# Designing a minibinder against a Cohnella Rieske protein

The binder covers a surface of the Cohnella Rieske (2Fe-2S) protein where strands meet loops. The strands carry a cluster of arginines and glutamates. One long loop offers exposed backbone alongside valine, tyrosine and phenylalanine side chains, and a second loop presents another phenylalanine among mostly polar neighbors.

Target sequence: MKQVVCSSDDLVPGQKRAVQIGLRSVVLVRMNSGEYCALLNVCPHQGARLSDGELTGTTLPADVGEYVFGRENEVLRCPWHRWEFDVTSGNALFNDRRACVKRYEVTVEEGNVVIHY

The design is a 70-residue minibinder that meets this surface with three helices.

Starting sequence: NKKEEKEFDILIRAVIRRFYIAYQKGKLSKKEREKILKAYYKKHGKGRSYEEFEKAVIRRFESQTGIKLQ

Predicted structure:
């Protein structure tokens, strides 16, 4: 099944929005690349709405005592306990439980953002 | 201010990554935690005591990773 959720220029890069897909809430993200990702809008930890969180980056490998911050707007951080999810895969970062969030395929069709479910 | 809070958040996240890397290698002892904390605090610590920094890192690490430290 699929659903048009907005115009392809309705979100600017770095924005996110909760959308309804059938019976589920989904968080739509537009990355700095201009590409869209969509995740189930429920943190697997305790059920927080991920759309209420922060779209952010993460730290990259660096020498001890140093840090490099990157991947801005590719990481969705849960508002409750700050679990961090890679929006391209739905996988949690730095998480011993190896938690994940369901990812939905997103296409742009005739100037519209389409979520497949 | 918001800029300083963001910089502190990023610093904490950097330290947590180092903790997690060491943890995955089975090398996150109390001594290793202290070594990592001091390295980041020496270069980037400001406006907070070492004890406050350490406490913030440990609390955040445990909540974000699900790992409990001794």

All structures and mutation effects described here come from computation, not from experiment. Each trial mutates the working design, meaning the best design so far, and is compared with it.

## The long loop and the charged strands

Trial 1 makes the mutation Y40->W in binder helix 2, and predicted binding is reduced. The tyrosine lies against target V64, G65 and E66 and hydrogen bonds to the backbone of the latter two. Tryptophan covers the same residues without those bonds, which suggests that a larger ring cannot make up for the missing hydroxyl. The working design keeps Y40.

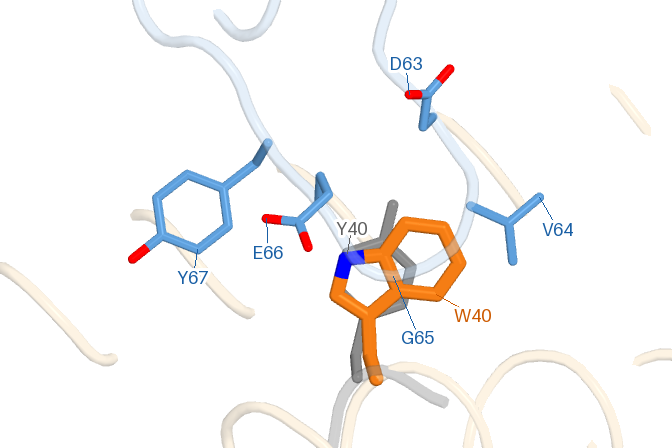
Y40->W beside target V64, G65 and E66, with the old side chain in gray, the new one in orange and target residues in blue. Throughout, dashed lines are the polar contacts of just the one model drawn; the text counts only contacts that most of the models share.

In trial 2, R60->Q in helix 3 is computed to be favorable. The arginine sits close to two positively charged target residues, R77 and R82. Glutamine still rests against target R82 but carries no charge, so relief of repulsion is the likely benefit. Binder S63 also gains a hydrogen bond to the backbone of target H81. The mutation is carried forward.

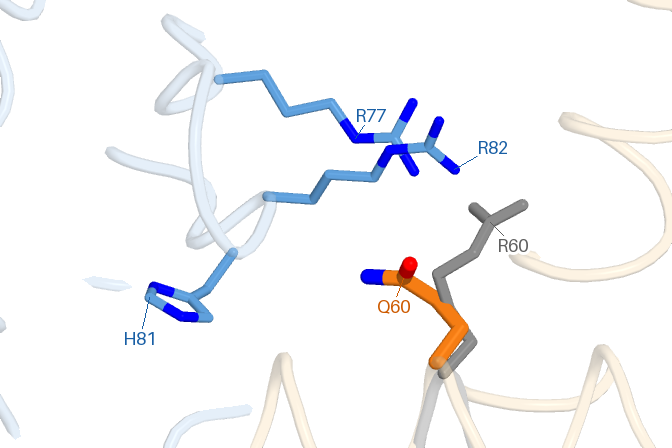
R60->Q with target R77, H81 and R82.

Trial 3 combines L11->F and A14->G in helix 1 with K43->Y in helix 2, giving a much poorer predicted binder. Phenylalanine meets target Y67 as leucine does, but glycine gives up alanine's contact with that ring and only grazes target T59. Tyrosine at position 43 loses the salt bridge to target E66, and binder R18, H44 and Q64 each lose a hydrogen bond. Glycine may also loosen the helix, although this trial cannot separate the causes. None of the mutations is kept.

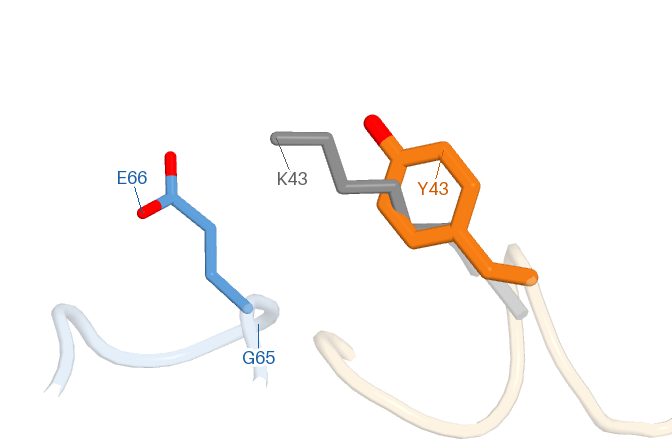
K43->Y with target G65 and E66.

With A14->P and R17->E, both in helix 1, the trial 4 design is far less likely to bind, by the model. In the working design, A14 touches target Y67, while R17 hydrogen bonds to the backbone of target T59 and lies along target T59, L60, P61 and F94. The mutant cannot be placed reliably on the target, so its contacts are unknown. Proline tends to disrupt a helix and glutamate reverses the charge, and either could contribute. Both are dropped.

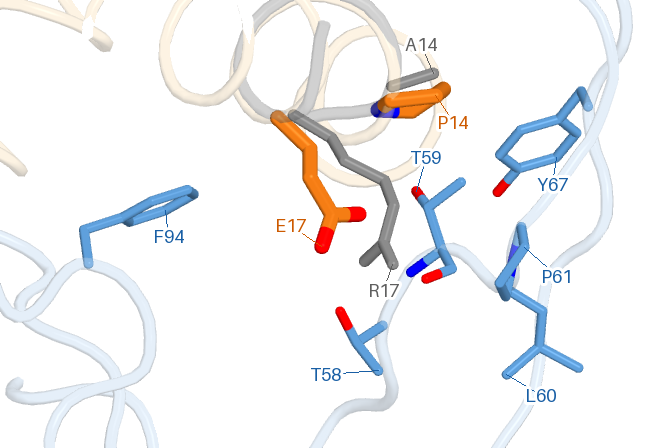
A14->P and R17->E with target T59, L60, P61, Y67 and F94.

Trial 5 introduces Y40->F and H44->F in helix 2 and S63->R in helix 3. The set is computed to be unfavorable. Both phenylalanines still lie against the target's long loop, but neither can make the hydrogen bonds to its backbone that tyrosine and histidine supply. The new arginine bonds to the backbone of target W80 while bringing positive charge near target R82. Lost polar contacts and added repulsion are both plausible costs, and the working design stays as it is.

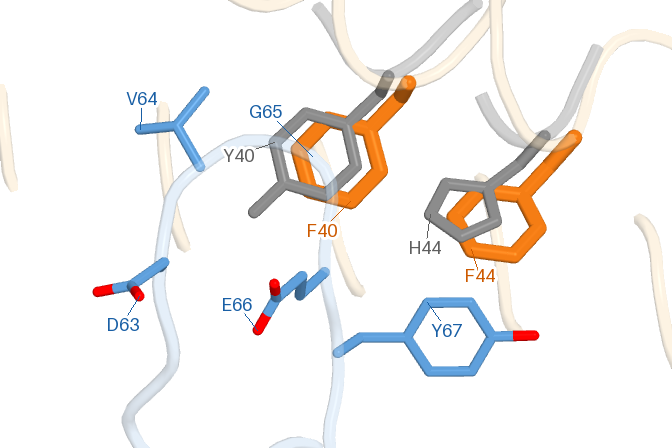
Y40->F and H44->F along target residues D63 to Y67.

Trial 6 tests Y40->K alone, and predicted binding is greatly reduced. Lysine keeps a hydrogen bond to the backbone of target E66, but the ring's broad contact with target V64, G65 and E66 disappears. Binder R18 also loses contact with target V64. Together with trial 1, this suggests that position 40 needs both packing and hydrogen bonding. Tyrosine stays.

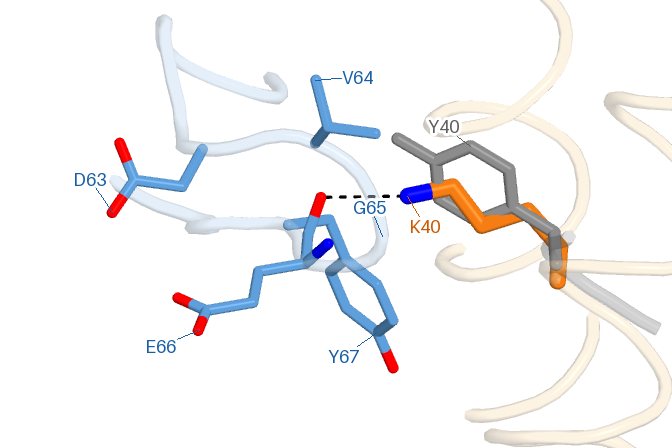
Y40->K beside target V64, G65 and E66.

In trial 7, D9->H in helix 1 accompanies Y40->E and H44->V in helix 2, and the result is a far poorer predicted binder. The original residues provide a salt bridge to target R77, hydrogen bonds to the backbone of target G65 and E66, and packing along that loop. The model finds no dependable arrangement for the mutant complex. Removing several anchors at once, while adding an acid near target E66, may explain this. The set is discarded.

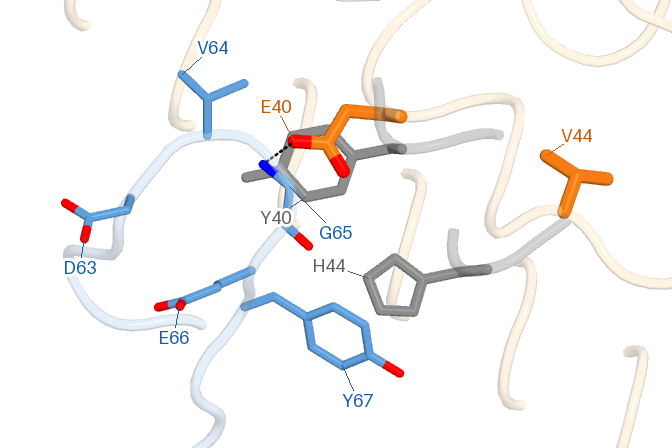
Y40->E and H44->V along target residues D63 to Y67.

## Around target E84 and the aromatic side chains

Trial 8 brings together K6->R in helix 1 with F61->Y and Q64->R in helix 3. Predicted binding is improved. At binder position 64, a hydrogen bond to target E84 becomes a salt bridge, and the arginine also bonds to the backbone of target L93 and F94. Its own backbone bonds to target W83, while binder S63 and T65 lose hydrogen bonds. Position 6 switches its salt bridge from target E54 to target E72, and position 61 has no stable target contact before or after. R64 offers the most visible explanation, but its effect is not isolated. All three mutations enter the working design.

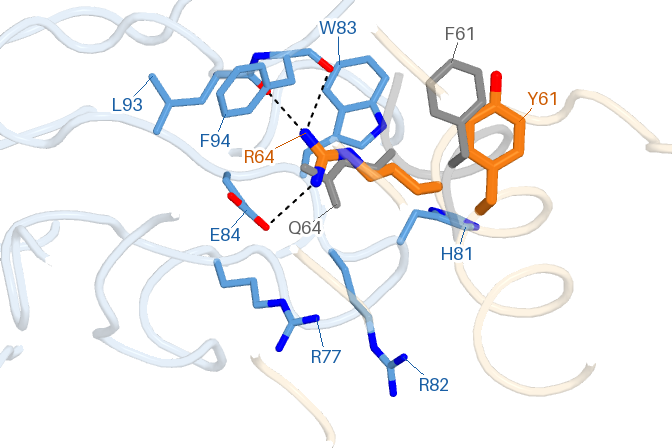
Q64->R and F61->Y with target residues including W83, E84, L93 and F94.

Trial 9 pairs R17->Y with Y20->L in helix 1, which is computed to be strongly unfavorable. Tyrosine at position 17 still touches target T59 and F94, but loses the hydrogen bond to the T59 backbone and the contact with target L60 and P61. The original Y20 spreads across target F94, N95 and D96 and bonds to that loop's backbone, whereas leucine only brushes F94. The hold on both loops appears to suffer, and neither mutation is kept.

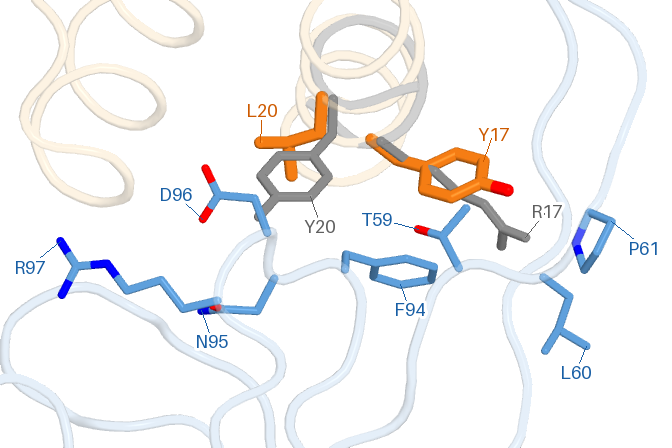
R17->Y and Y20->L with target T59, L60, P61, F94, N95 and D96.

The helix 1 mutation I10->V in trial 10 makes a poorer predicted binder. Both side chains sit against target Y67 and F69, so the contacts at this position do not explain the result. Valine is one carbon smaller and may fill the space less well. Elsewhere, binder R64 comes near the like charge of target R77 and loses its bond to target L93. Isoleucine is retained.

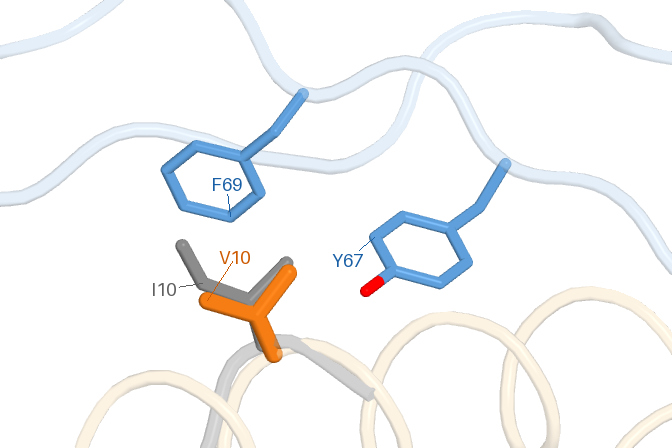
I10->V with target Y67 and F69.

## The long loop and the margins of the interface

Trial 11 makes the mutation Y40->S, and the design is less likely to bind, by the model. Serine has a hydroxyl but scarcely reaches target G65, losing tyrosine's hydrogen bonds and its packing from target V64 to Y67. Binder R18 and K43 gain contacts with target E66, apparently without making up the difference. The ring probably serves both as a packing surface and as a spacer that delivers the hydroxyl to the loop. Y40 remains.

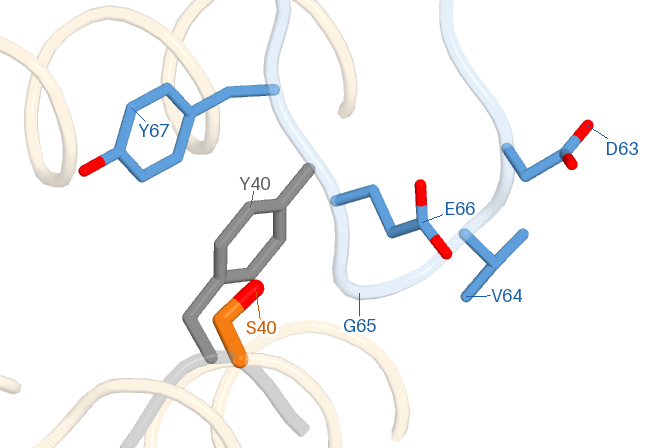
Y40->S along target residues D63 to Y67.

In trial 12, R18->Q in helix 1 and R59->E in helix 3 yield a better predicted binder. Glutamine preserves the contact with target V64 and the hydrogen bond to the backbone of target A62, though not the one to target D63. Binder position 59 has no lasting target contact in either form, and binder K43 gains packing against target E66. These contacts do not clearly account for the gain. Lowering the binder's positive charge might help near the target's arginines. Both mutations are carried forward.

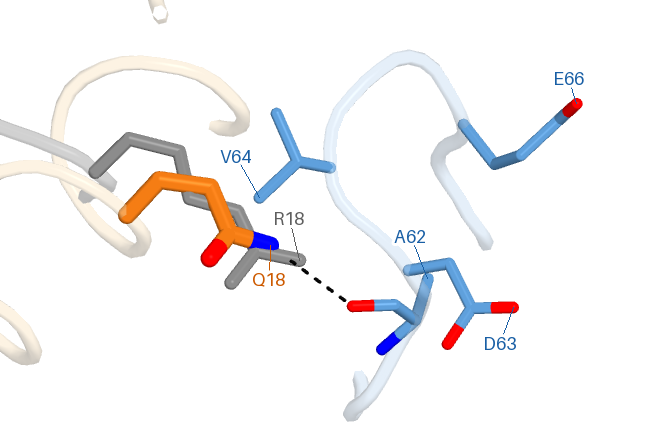
R18->Q with target A62, D63, V64 and E66.

Trial 13 tests I16->V in helix 1 with E34->K in helix 2, leaving predicted binding essentially unchanged. Neither position engages the target steadily, before or after. A few contacts shift elsewhere, including an added salt bridge between binder R6 and target E54, with no evident net effect. The mutations are not adopted.

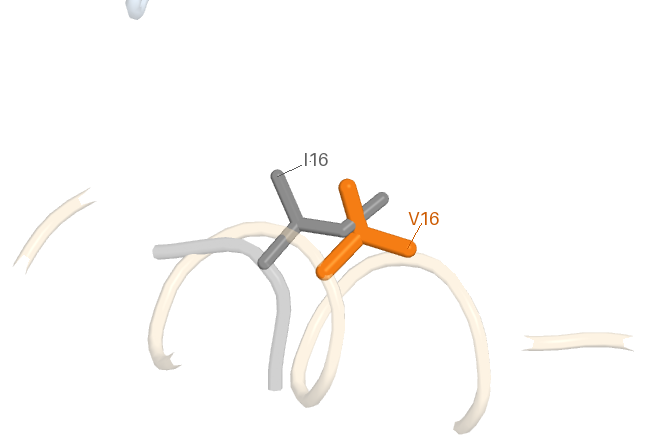
I16->V, with no target residue near enough to draw.

E4->R, early in helix 1, is computed to be neutral in trial 14. Neither glutamate nor arginine makes a persistent target contact, which probably explains why even a charge reversal is tolerated. The working design keeps E4.

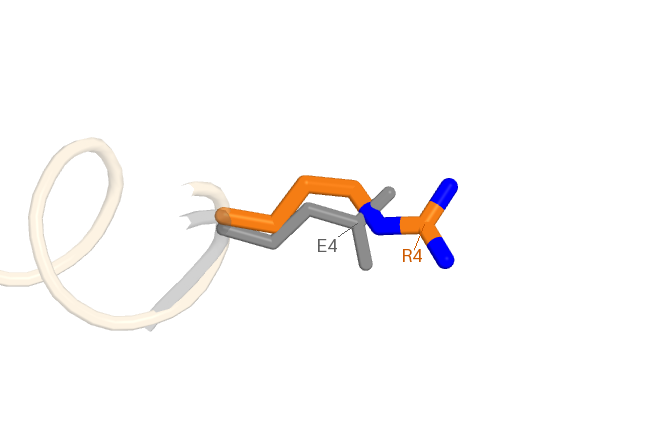
E4->R, with no target residue close enough to show.

Trial 15 takes K43->Y on its own, and predicted binding is reduced. Lysine lies against target E66 and forms a salt bridge with it, while tyrosine has no consistent contact with the target. Binder I36 gains contact with target V64, but the lost charge pair seems to matter more. This mutation may therefore explain part of trial 3, although the working design has changed since then. Lysine stays.

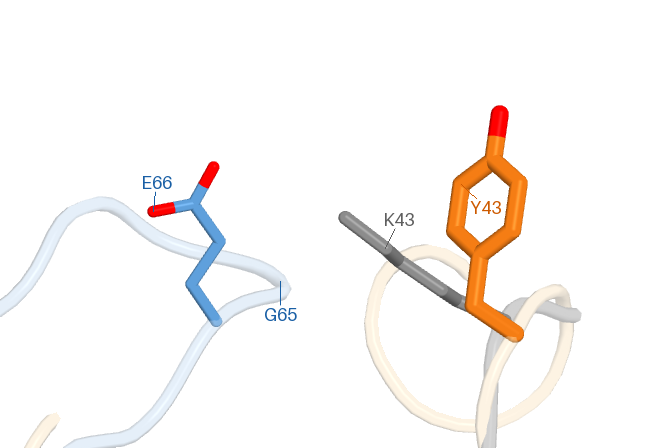
K43->Y beside target G65 and E66.

Trial 16 combines E4->R, I16->V and E34->K, and the design is about as likely to bind as before, by the model. All three positions remain without regular target contacts. Mutations that are neutral in trials 13 and 14 thus show no hidden benefit together, and they are left out.

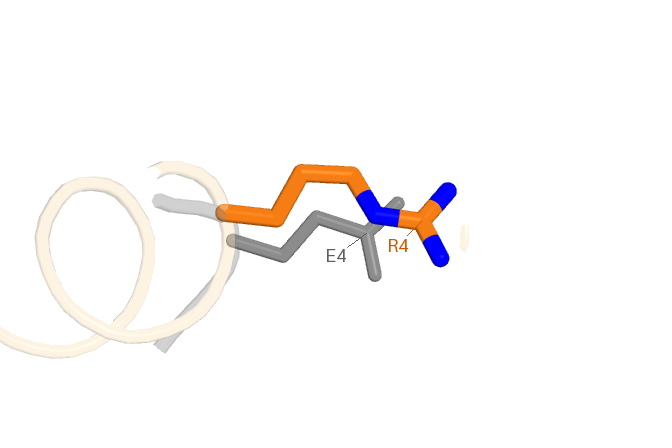
E4->R in trial 16, with no target residue within drawing range.

## Between target T59 and F94

In trial 17, R17->H in helix 1 improves predicted binding. Arginine bonds to the backbone of target T59 and extends along target L60 and P61. Histidine gives up that reach, keeps the packing against target T59 and F94, and hydrogen bonds to the side chains of target T59 and E84. Binder I21 gains contact with target F94, and binder R64 gains a bond to its backbone. A compact polar ring seems to suit this site, making bonds that the tyrosine of trial 9 does not. H17 joins the working design.

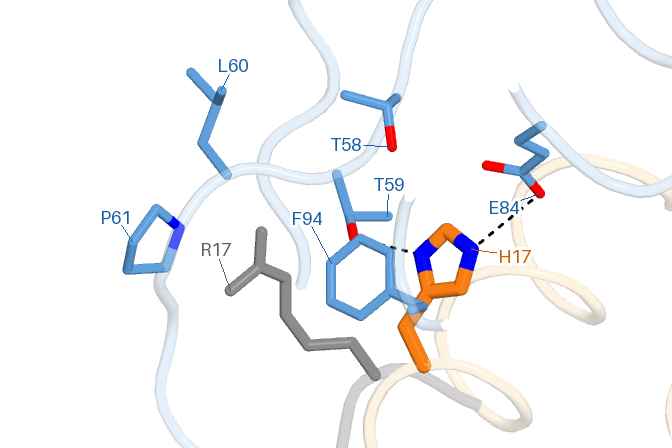
R17->H with target T59, L60, P61, E84 and F94.

Trial 18 applies I10->K and H17->R in helix 1 with Y40->H in helix 2, a combination computed to be highly unfavorable. Lysine still touches target Y67 and F69, but puts a charge at a largely nonpolar contact. Arginine restores its earlier contacts, undoing the favorable change of trial 17. Histidine at position 40 holds on to target V64 and G65 but loses target E66 and Y67. Elsewhere, binder Y23 and Q60 gain hydrogen bonds, and binder R6 loses its salt bridge to target E72. Each mutation may contribute, and none is kept.

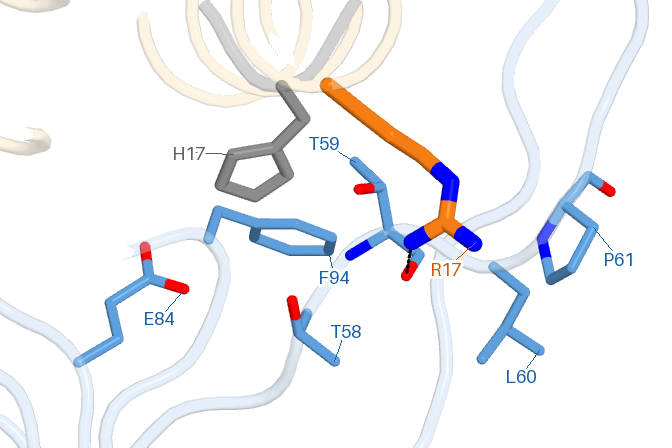
H17->R with target T59, L60, P61, E84 and F94.

## The whole interface

The best design overall comes from trial 17 and carries K6->R, R17->H, R18->Q, R59->E, R60->Q, F61->Y and Q64->R. It is a far better predicted binder than the starting design, and its interface is modelled with confidence.

Final sequence: NKKEEREFDILIRAVIHQFYIAYQKGKLSKKEREKILKAYYKKHGKGRSYEEFEKAVIEQYESRTGIKLQ

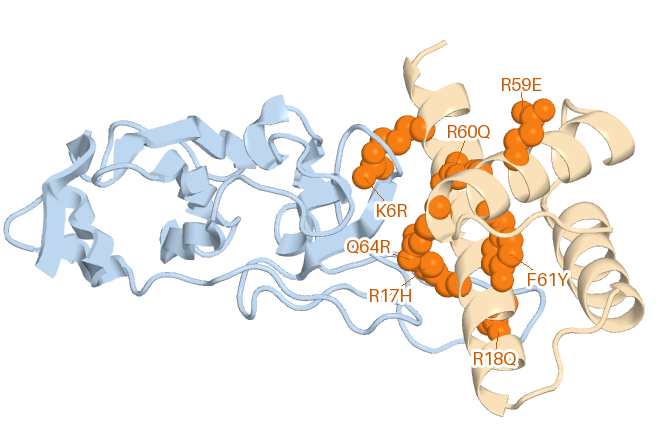
The final complex, with the target in pale blue, the binder in pale orange and side chains that differ from the start as orange spheres.

Along the target's long loop, the predictions favor side chains that combine packing with polar contacts. Binder Y40 is the clearest case, with its ring against target V64 to Y67 and its hydroxyl bonded to the loop backbone. Tryptophan, lysine and serine each reduce predicted binding there. Binder position 43 favors lysine opposite target E66, and position 10 favors isoleucine over the smaller valine against target Y67 and F69. Binder L11, A14 and H44 also surround target Y67, and binder Q18 meets target A62 and V64, but these positions are tested only in combinations.

At the strands and the second loop, the predictions favor matching charge locally: neutral glutamine at binder position 60 beside target R77 and R82, and, as part of a favorable set, arginine at position 64 beside target E84. Histidine is the preferred residue tried at position 17, bridging target T59 and E84, while binder Y20 and I21 cover target F94. Binder D9 and R13 form salt bridges with target R77 and E84 respectively, though neither is tested alone.

The predictions argue against stripping hydrogen bonds from the loop backbones, shrinking side chains that meet the target's aromatic rings, and placing arginine next to target R82. Glycine or proline within helix 1 is also suspect, on evidence from combined mutations. Changes at binder positions 4, 16 and 34, which lack steady target contacts, leave predicted binding about where it is.